Side-chain edits in a minibinder for a GIY-YIG domain protein

The target is a GIY-YIG domain-containing protein from the Patescibacteria group, possibly a single domain of it. Its site is the exposed edge of a β-sheet and the helices on either side. All structures and binding effects described here come from computation rather than measurement.

Target sequence: MYYVYYLQMANGQIYTGSTADLKKRILDHRRGNVNTTSKYLPVRLLGYEAYDMKSDAQRREKYLKTTEGKRFFRQQYRDILNKYMRV

Starting design, a 94-residue minibinder: MPKMTLEDLLLFIEVMDDVVAELKAESNGPMKFFYNYEDDGVSSFVFYIGGRVYVMDAEQMREMLEAIEKTDDPEERRRIMLEFLERVIAEQSR

Computed backbone of the complex, before any changes:
């Protein structure tokens, strides 16, 4: 199983990546072992998507790294929380 | 006030990795998972399966994780998580 995941960095920006081992990769980020996110610790996991095929995960990751892809994700995440947020 | 710690989240992710294959076998389409945060803790888990969105609240997550922590058997942990997710699906599909 291949995952595309979303991290919120301390500066408020969203980092997107893909991995076959989500737990290990999240730990790598949290420990400061990933150059891009180590500058903006702490990070927190906002969510992830599961794919059977690595190529689907890579294609999705590529899109989400674009400016438009990041805007789409932020809107989607906000819309889900607004619709399904419980107190 | 229930909160998921980092250790709780990592356990959740570990067991979910085992469950995801089972969920795909039972449904079609994309599977997406989101964590809603309040302060420093996760307040709900949102999952998109079979074209529908379901919500497990913080109390349900804590209950599930407490049950999972009572065993070291990965197969039993997978079964417990699947039971809780299916319960949420059943409750919110009516």
């Amino acid at each position: 199983m291949y995952y595309v995941y979303y991290l919120q960095m301390a500066n408020g920006q969203i980092y997107t990546g893909s991995t076959a081992d989500l737990k290990k990769r999240i730990l790598d980020h949290r420990r400061g072992n990933v150059n891009t996110t180590s500058k903006y610790l702490p990070v927190r996991l906002l969510g992830y998507e599961a794919y059977d095929m690595k190529s689907d995960a890579q294609r999705r990751e590529k899109y989400l790294k674009t400016t438009e892809g990041k805007r789409f994700f932020r809107q989607q995440y906000r819309d889900i929380l607004n619709k399904y947020m419980r107190v | 006030m229930p909160k998921m710690t980092l250790e709780d989240l990592l356990l959740f992710i570990e067991v979910m990795d085992d469950v995801v294959a089972e969920l795909k076998a039972e449904s079609n389409g994309p599977m997406k998972f989101f964590y809603n945060y309040e302060d420093d803790g996760v307040s709900s888990f949102v999952f998109y399966i079979g074209g529908r969105v379901y919500v497990m609240d913080a109390e349900q997550m804590r209950e599930m994780l407490e049950a999972i922590e009572k065993t070291d058997d990965p197969e039993e942990r997978r079964r417990i998580m699947l039971e809780f997710l299916e319960r949420v699906i059943a409750e919110q599909s009516r």

The binder's first strand pairs with the target strand running from Arg44 to Ala50. Its first helix lies along the target's Tyr3, Lys23 and Leu27, and its sheet covers the target's Tyr77, Ile80 and Tyr84. Each step applies several binder edits together to the working design, the best found so far, which is initially the starting design.

The first step introduces Lys24 to Glu, Phe34 to Leu and Val46 to Ile, and the predicted affinity is compromised. Lys24 forms a salt bridge with the target's Asp52, whereas Glu puts like charges together, a plausible cost. Leu34 and Ile46 both keep their packing on the target's Ile80. The edits are set aside.

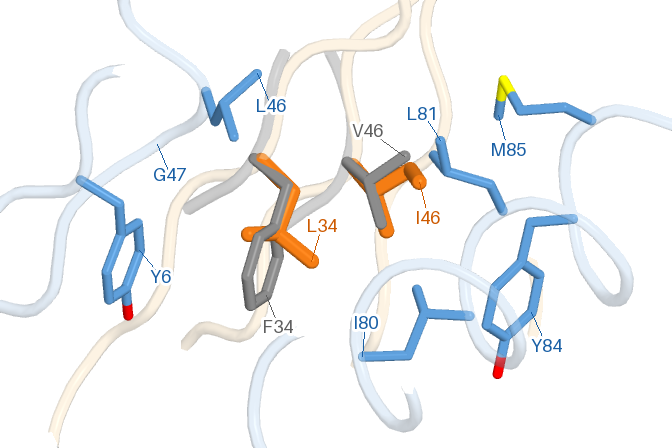
Phe34 to Leu and Val46 to Ile near the target's Ile80 and Met85, with old side chains gray, new ones orange and target residues blue. Dashes in these pictures mark polar contacts in a single prediction; the text follows the consensus of the predictions, so the two can differ.

Evaluated next are Leu10 to Gln, Phe34 to Ile, Tyr37 to Glu and Val55 to Ile. This binder is predicted to bind far more weakly. It cannot be placed reliably on the target, so its contacts are unknown. Polar groups replacing Leu10 and Tyr37, which both pack on target leucines, may be responsible.

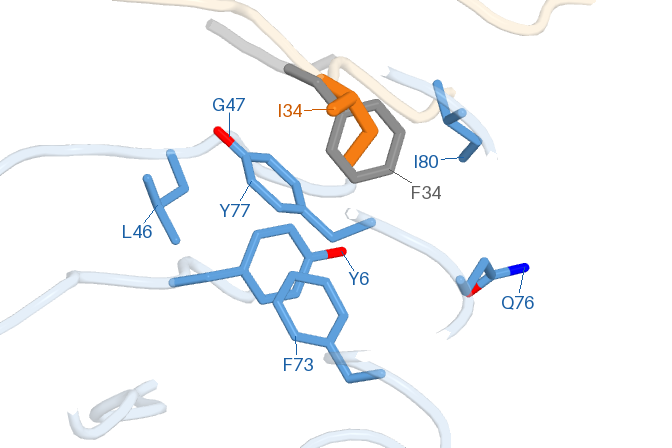
Phe34 to Ile beside the target's Phe73, Tyr77 and Ile80.

After Ala21 to Ile, Lys32 to Asn, Phe33 to Met and Glu38 to Asp, modelled binding deteriorates. Asn32 hydrogen-bonds to the target's Glu49 and removes a positive charge near its Arg60, while Met33 preserves the strand pairing. The binder's Met16 and Val46 lose packing, but the edited positions offer no clear explanation.

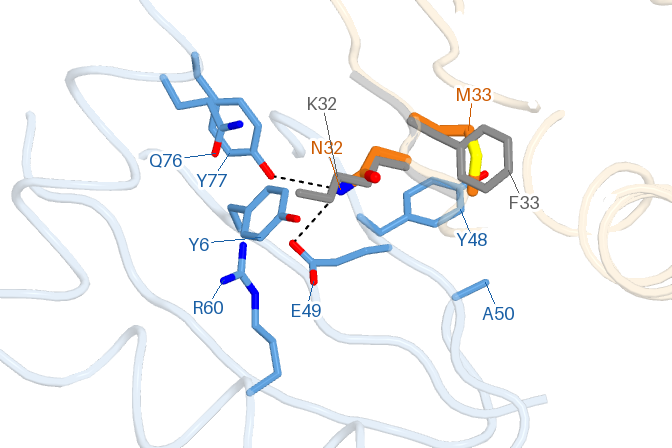
Lys32 to Asn and Phe33 to Met near the target's Tyr48, Glu49 and Arg60.

Against the working design, Leu10 to Ile, Tyr37 to Asn, Glu38 to Tyr and Val53 to Ile are predicted to make a much poorer binder. Tyr37 lies across the target's Arg44, Leu45 and Leu46 and hydrogen-bonds to the Leu45 backbone, but the shorter Asn reaches only Arg44. New packing by Tyr38 on the target's Leu81 and Val87 apparently cannot compensate.

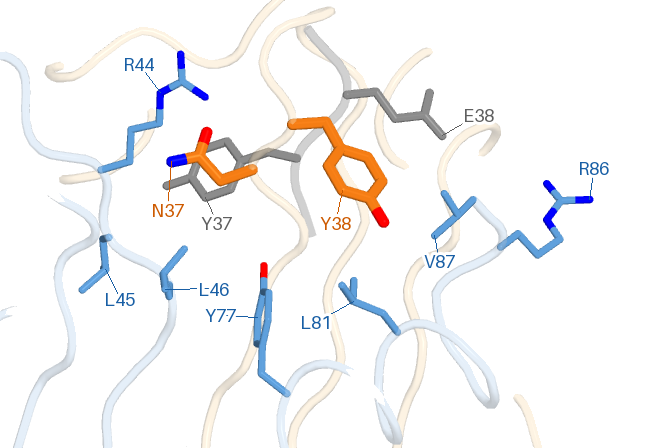
Tyr37 to Asn and Glu38 to Tyr near the target's Arg44, Leu81 and Val87.

The effect of Phe33 to Tyr, Phe34 to Met, Tyr35 to Trp and Tyr37 to His is to reduce computed binding sharply. Met34 touches more of the target than Phe does, but Trp35 gives up the target's Tyr48 and His37 retains only its Arg44. Aromatic character alone seems insufficient to replace these tyrosines.

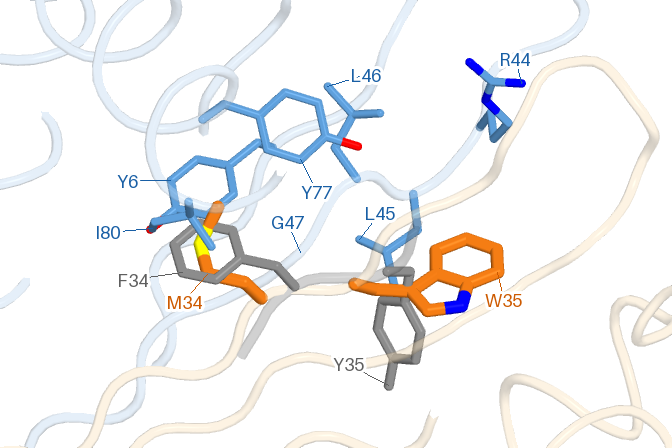
Phe34 to Met and Tyr35 to Trp among the target's Leu45, Leu46, Tyr77 and Ile80.

Introduced together, Leu10 to Gln, Glu14 to Asn, Lys32 to Phe and Asn36 to Pro give a severely compromised predicted affinity. Gln10 leaves the target's Leu27, and neutral Asn14 cannot keep the salt bridge to its Lys23. Proline, lacking an amide hydrogen, generally suits strands poorly. The binder shifts, with Phe32 now pairing with the target's Tyr48.

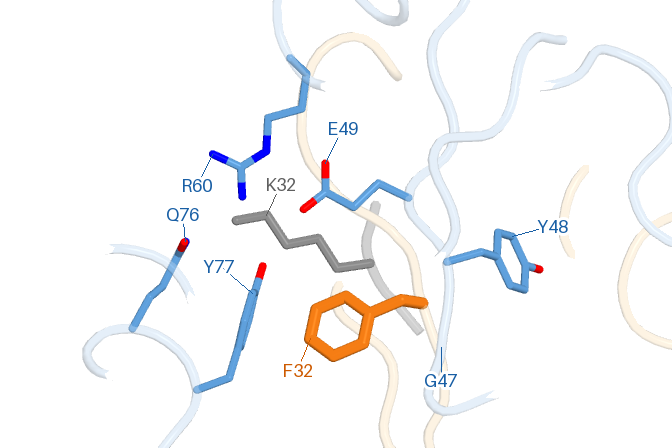
Lys32 to Phe beside the target's Tyr48, Glu49 and Tyr77.

With Met16 to Glu, Val20 to Tyr, Phe33 to Tyr and Tyr35 to Met, the binder is expected to bind much more weakly. Glu16 gains a hydrogen bond to the target's Tyr48, but the binder changes position. Met35 merely packs on the target's Leu46, without the backbone hydrogen bonds of Tyr35, which suggests a loosened strand pairing.

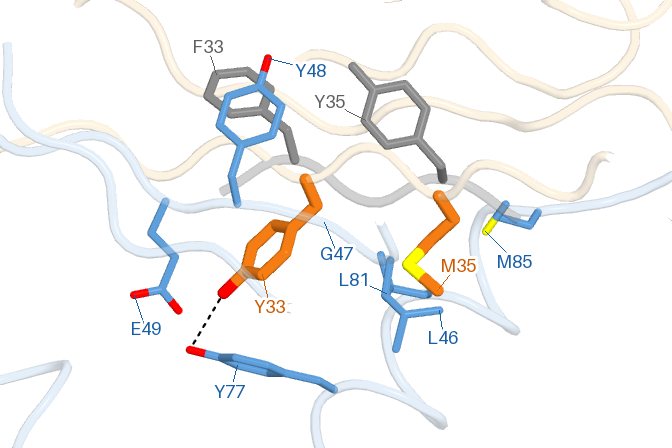
Tyr35 to Met and Phe33 to Tyr near the target's Leu46, Tyr48 and Tyr77.

Following Phe34 to Leu, Tyr37 to Gly and Val53 to Tyr, computed binding deteriorates greatly. Leu34 keeps the main partners of Phe, and Tyr53 extends to the target's Ile80. Gly37 has no side chain to cover the target's Leu45 and Leu46, and the binder's Ile13 also leaves Leu45. Uncovering this hydrophobic patch is a likely cost.

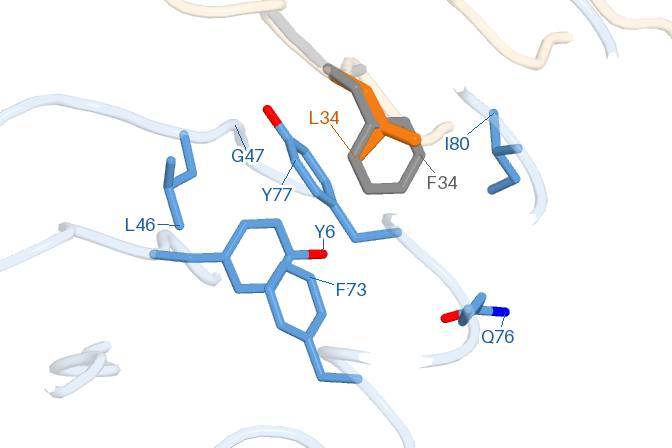
Phe34 to Leu beside the target's Phe73, Tyr77 and Ile80.

Lys32 to Leu, Asn36 to Asp and Tyr37 to Phe are predicted to leave a far poorer binder. Leu32 adds packing on the target's Tyr77, and Asp36 forms a salt bridge with its Arg44. Phe37, however, lacks the tyrosine hydroxyl, makes no hydrogen bond to the target's Leu45 and only grazes the surface. The hydroxyl may hold the ring in place, although its effect is not isolated.

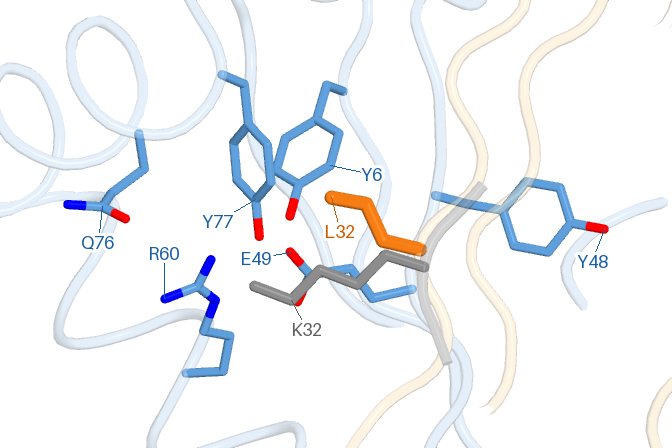
Lys32 to Leu near the target's Glu49, Arg60 and Tyr77.

What Asp17 to Gly, Phe34 to Met, Tyr35 to His and Asn36 to Ser do is cut modelled binding heavily. Gly17 loses the hydrogen bond and packing with the target's Tyr3, and glycine tends to destabilize helices. Met34 and His35 make only glancing contacts and Ser36 no lasting one, so the middle of the binder strand appears disengaged.

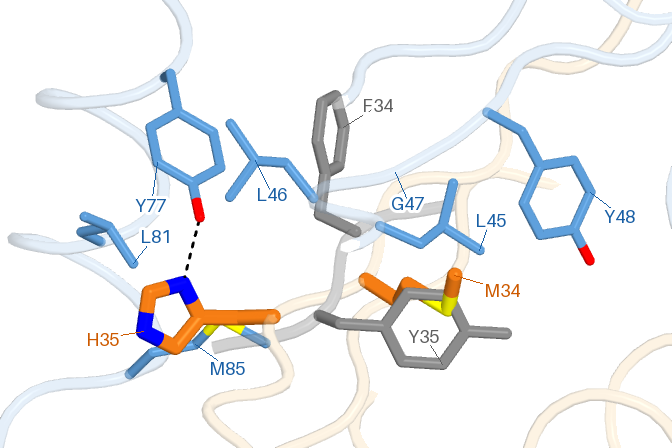
Phe34 to Met and Tyr35 to His near the target's Leu46, Tyr77 and Met85.

Introducing Met16 to Leu, Val20 to Ile, Lys32 to Gln and Tyr37 to Gln lowers the predicted affinity. Gln32 hydrogen-bonds to the target's Glu49, but Ile20 loses its Met1 and Gln37 just brushes its Arg44. The binder's Ile13 again leaves the target's Leu45, suggesting that helix and strand depend on each other here. The working design is still the starting one.

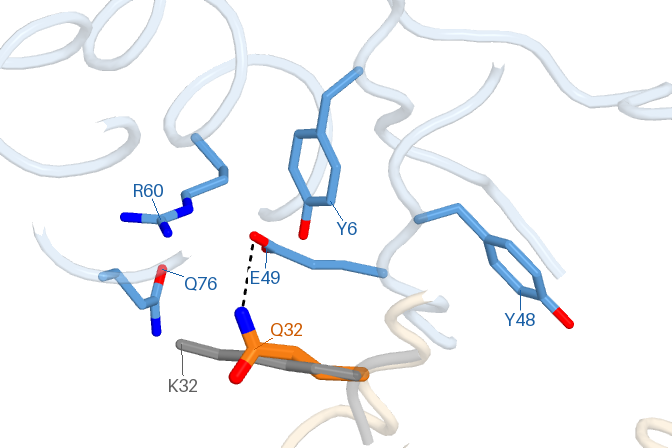
Lys32 to Gln near the target's Glu49 and Arg60.

Evaluated next are Leu6 to Gln, Met31 to Ile and Phe33 to Ile. This binder is predicted to bind more strongly, and it becomes the working design. Leu6 only packs on the target's Arg30, whereas Gln adds hydrogen bonding. Ile31 and Ile33 keep the backbone pairing with the target's Ala50 and Tyr48, and their β-branched side chains generally favor strands. Either feature could help. The binder's Tyr35 packs more broadly but loses its hydrogen bond to the target's Tyr48, and Met16 loses its packing there, so neither contact seems essential.

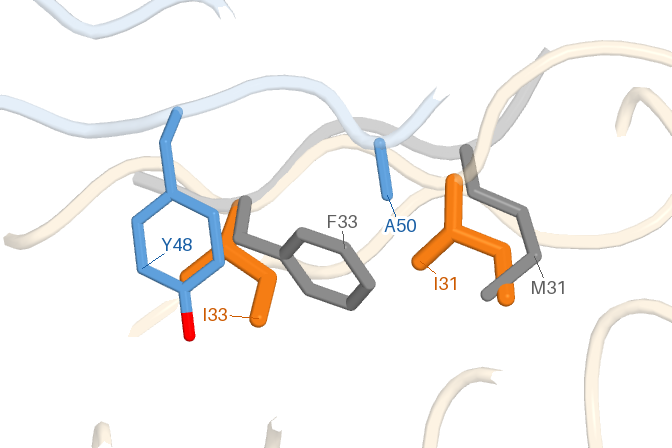
Phe33 to Ile and Met31 to Ile beside the target's Tyr48 and Ala50.

After Lys24 to His, Tyr37 to Trp and Phe45 to Trp, modelled binding deteriorates. His24 still packs on the target's Met1 and Asp52, but without the salt bridge. Trp37 keeps a hydrogen bond to the target's Leu45 backbone, yet packs only on its Arg44. Either loss could contribute, while Trp45 makes no lasting contact.

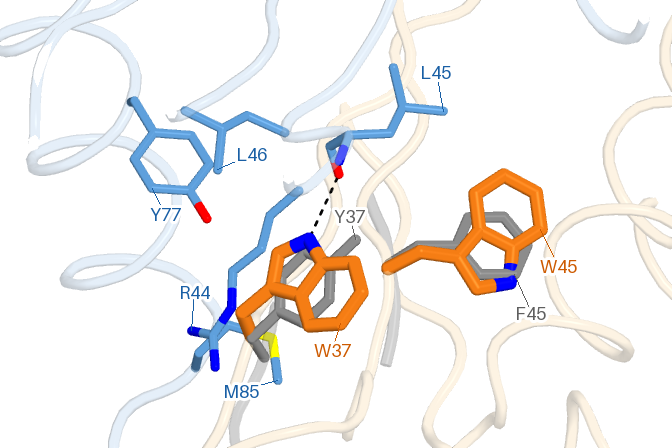
Tyr37 to Trp and Phe45 to Trp near the target's Arg44, Leu45 and Met85.

Against the working design, Asp8 to Glu, Val20 to Thr, Asn36 to Val and Asp39 to Gly are predicted to make a better binder, and all are carried forward. The contacts change too little to explain the gain. Val36 packs on the target's Leu81 and Met85, as Asn does, Thr20 stays on its Met1, and Gly39 keeps the backbone hydrogen bond to its Arg44. Glu8, away from the interface, may stabilize the binder's helix.

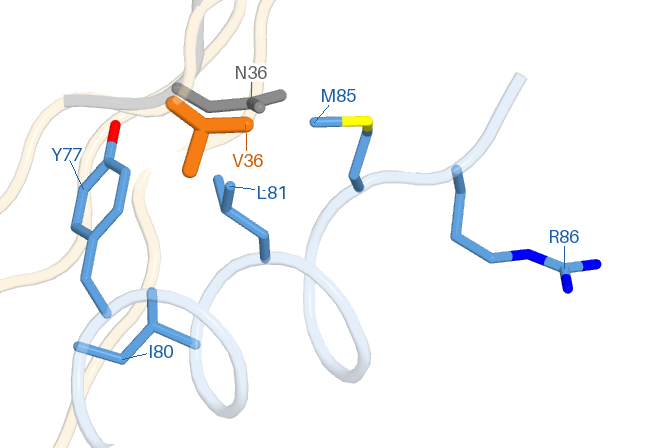
Asn36 to Val beside the target's Leu81 and Met85.

The effect of Asp17 to Gln, Lys24 to Met and Lys32 to Thr is a large reduction in computed binding. All three find new partners, including the target's Leu22, Tyr51 and Tyr77 respectively. However, Met24 gives up the salt bridge to the target's Asp52, and the binder's Gln6 and Tyr35 lose backbone hydrogen bonds. The new contacts may come at the expense of the overall fit.

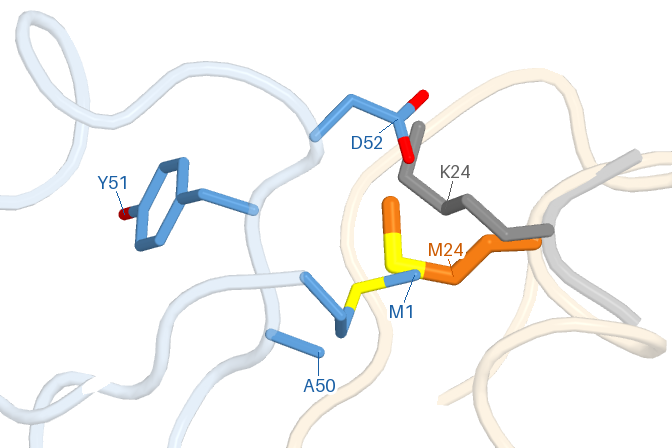
Lys24 to Met near the target's Met1, Ala50, Tyr51 and Asp52.

Introduced into the binder, Thr20 to Trp, Lys24 to Glu, Gly39 to Glu and Val53 to Leu give a greatly compromised predicted affinity. Trp20 spreads over the target's Tyr3, Tyr48 and Ala50, while Glu24 cannot form a salt bridge with its Asp52. Farther along the helix, Gln6 stops hydrogen-bonding to the target's Arg30, perhaps because the bulky ring displaces the helix.

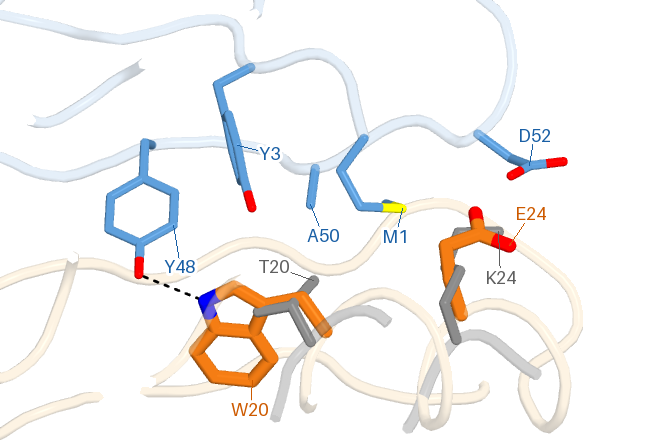
Thr20 to Trp and Lys24 to Glu near the target's Tyr3, Tyr48 and Asp52.

With Lys24 to Arg, Tyr37 to Val, Glu38 to Pro and Val53 to Ala, the binder is expected to bind far more weakly. Arg24 preserves the salt bridge, and Ala53 still packs on the target's Tyr84. Suspicion therefore falls on Val37, which no longer covers the target's Leu45 and Leu46, and on the proline placed in the strand.

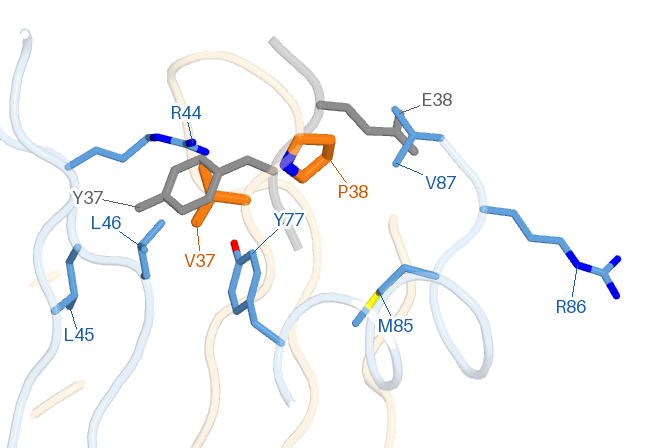
Tyr37 to Val and Glu38 to Pro near the target's Arg44, Leu45 and Val87.

Following Leu10 to Met, Met16 to Ile and Val55 to Asp, computed binding deteriorates sharply. Met10 exchanges the target's Arg30 for its Ile26, and the binder's Gln6 loses its hydrogen bonding to Arg30. Ile16, like Met, scarcely meets the target. Asp55 sets a charge against the target's Tyr84 ring, which probably costs it favorable contact with water.

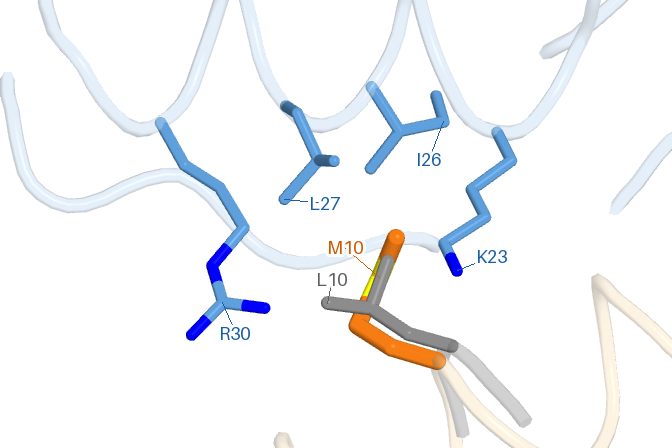
Leu10 to Met among the target's Lys23, Ile26, Leu27 and Arg30.

Against the working design, Val36 to Asn, Ser43 to Ala, Val53 to Thr and Arg87 to Glu are predicted to leave binding about unchanged, and they are not kept. Asn36 and Thr53 retain the partners of the valines, and the other positions make no steady target contact. Since restoring Asn36 shows no evident cost, valine there is unlikely to explain the earlier gain alone.

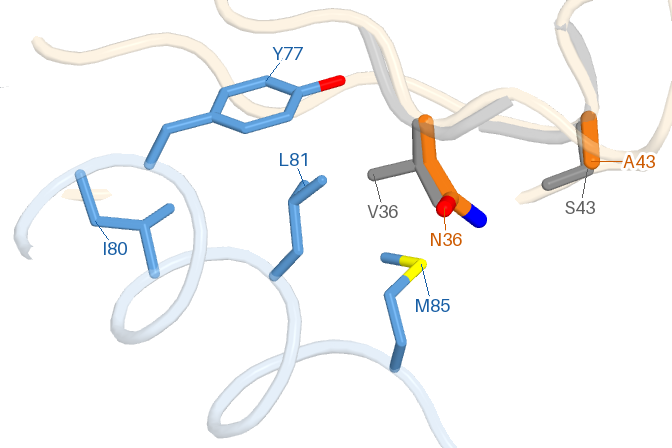
Val36 to Asn and Ser43 to Ala near the target's Leu81 and Met85.

The best design overall carries Leu6 to Gln, Asp8 to Glu, Val20 to Thr, Met31 to Ile, Phe33 to Ile, Asn36 to Val and Asp39 to Gly. It is predicted to bind far better than the starting design, through a confidently modelled interface.

Final sequence: MPKMTQEELLLFIEVMDDVTAELKAESNGPIKIFYVYEGDGVSSFVFYIGGRVYVMDAEQMREMLEAIEKTDDPEERRRIMLEFLERVIAEQSR

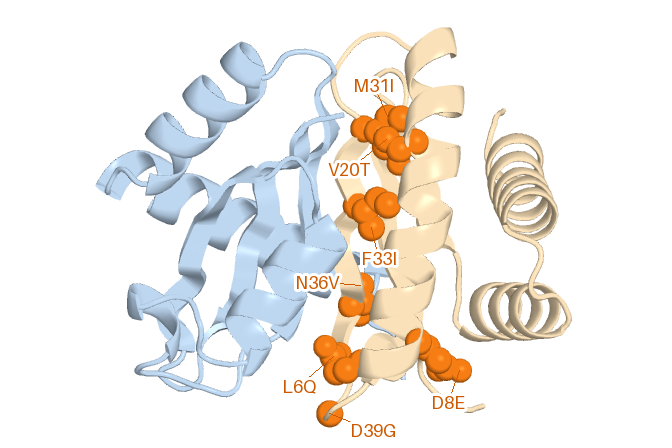
The final complex, with the target pale blue, the binder pale orange and side chains that differ from the start as orange spheres.

For this target, the predictions favor a binder strand paired with the backbone of its Leu46, Tyr48 and Ala50. That strand does well with Ile at 31 and 33, Phe34 against the target's Phe73, Tyr77 and Ile80, and Tyr at 35 and 37. Tyr37 has the most consistent support, since every design replacing it fares worse, although always with other edits present.

On the binder's helix, the predictions favor Gln6 hydrogen-bonding to the target's Arg30, and aliphatic Leu10 and Ile13 against its Leu27 and Leu45 respectively. They also favor Glu14 opposite the target's Lys23, Asp17 on its Tyr3, a small residue at 20, and Lys24 opposite its Asp52. Compact, uncharged side chains at binder positions 46, 53 and 55 suit the target's Ile80 and Tyr84. They disfavor designs with proline in the pairing strand, an acid at 24 or 55, or new contacts gained while the target's Leu45 and Arg30 lose their partners.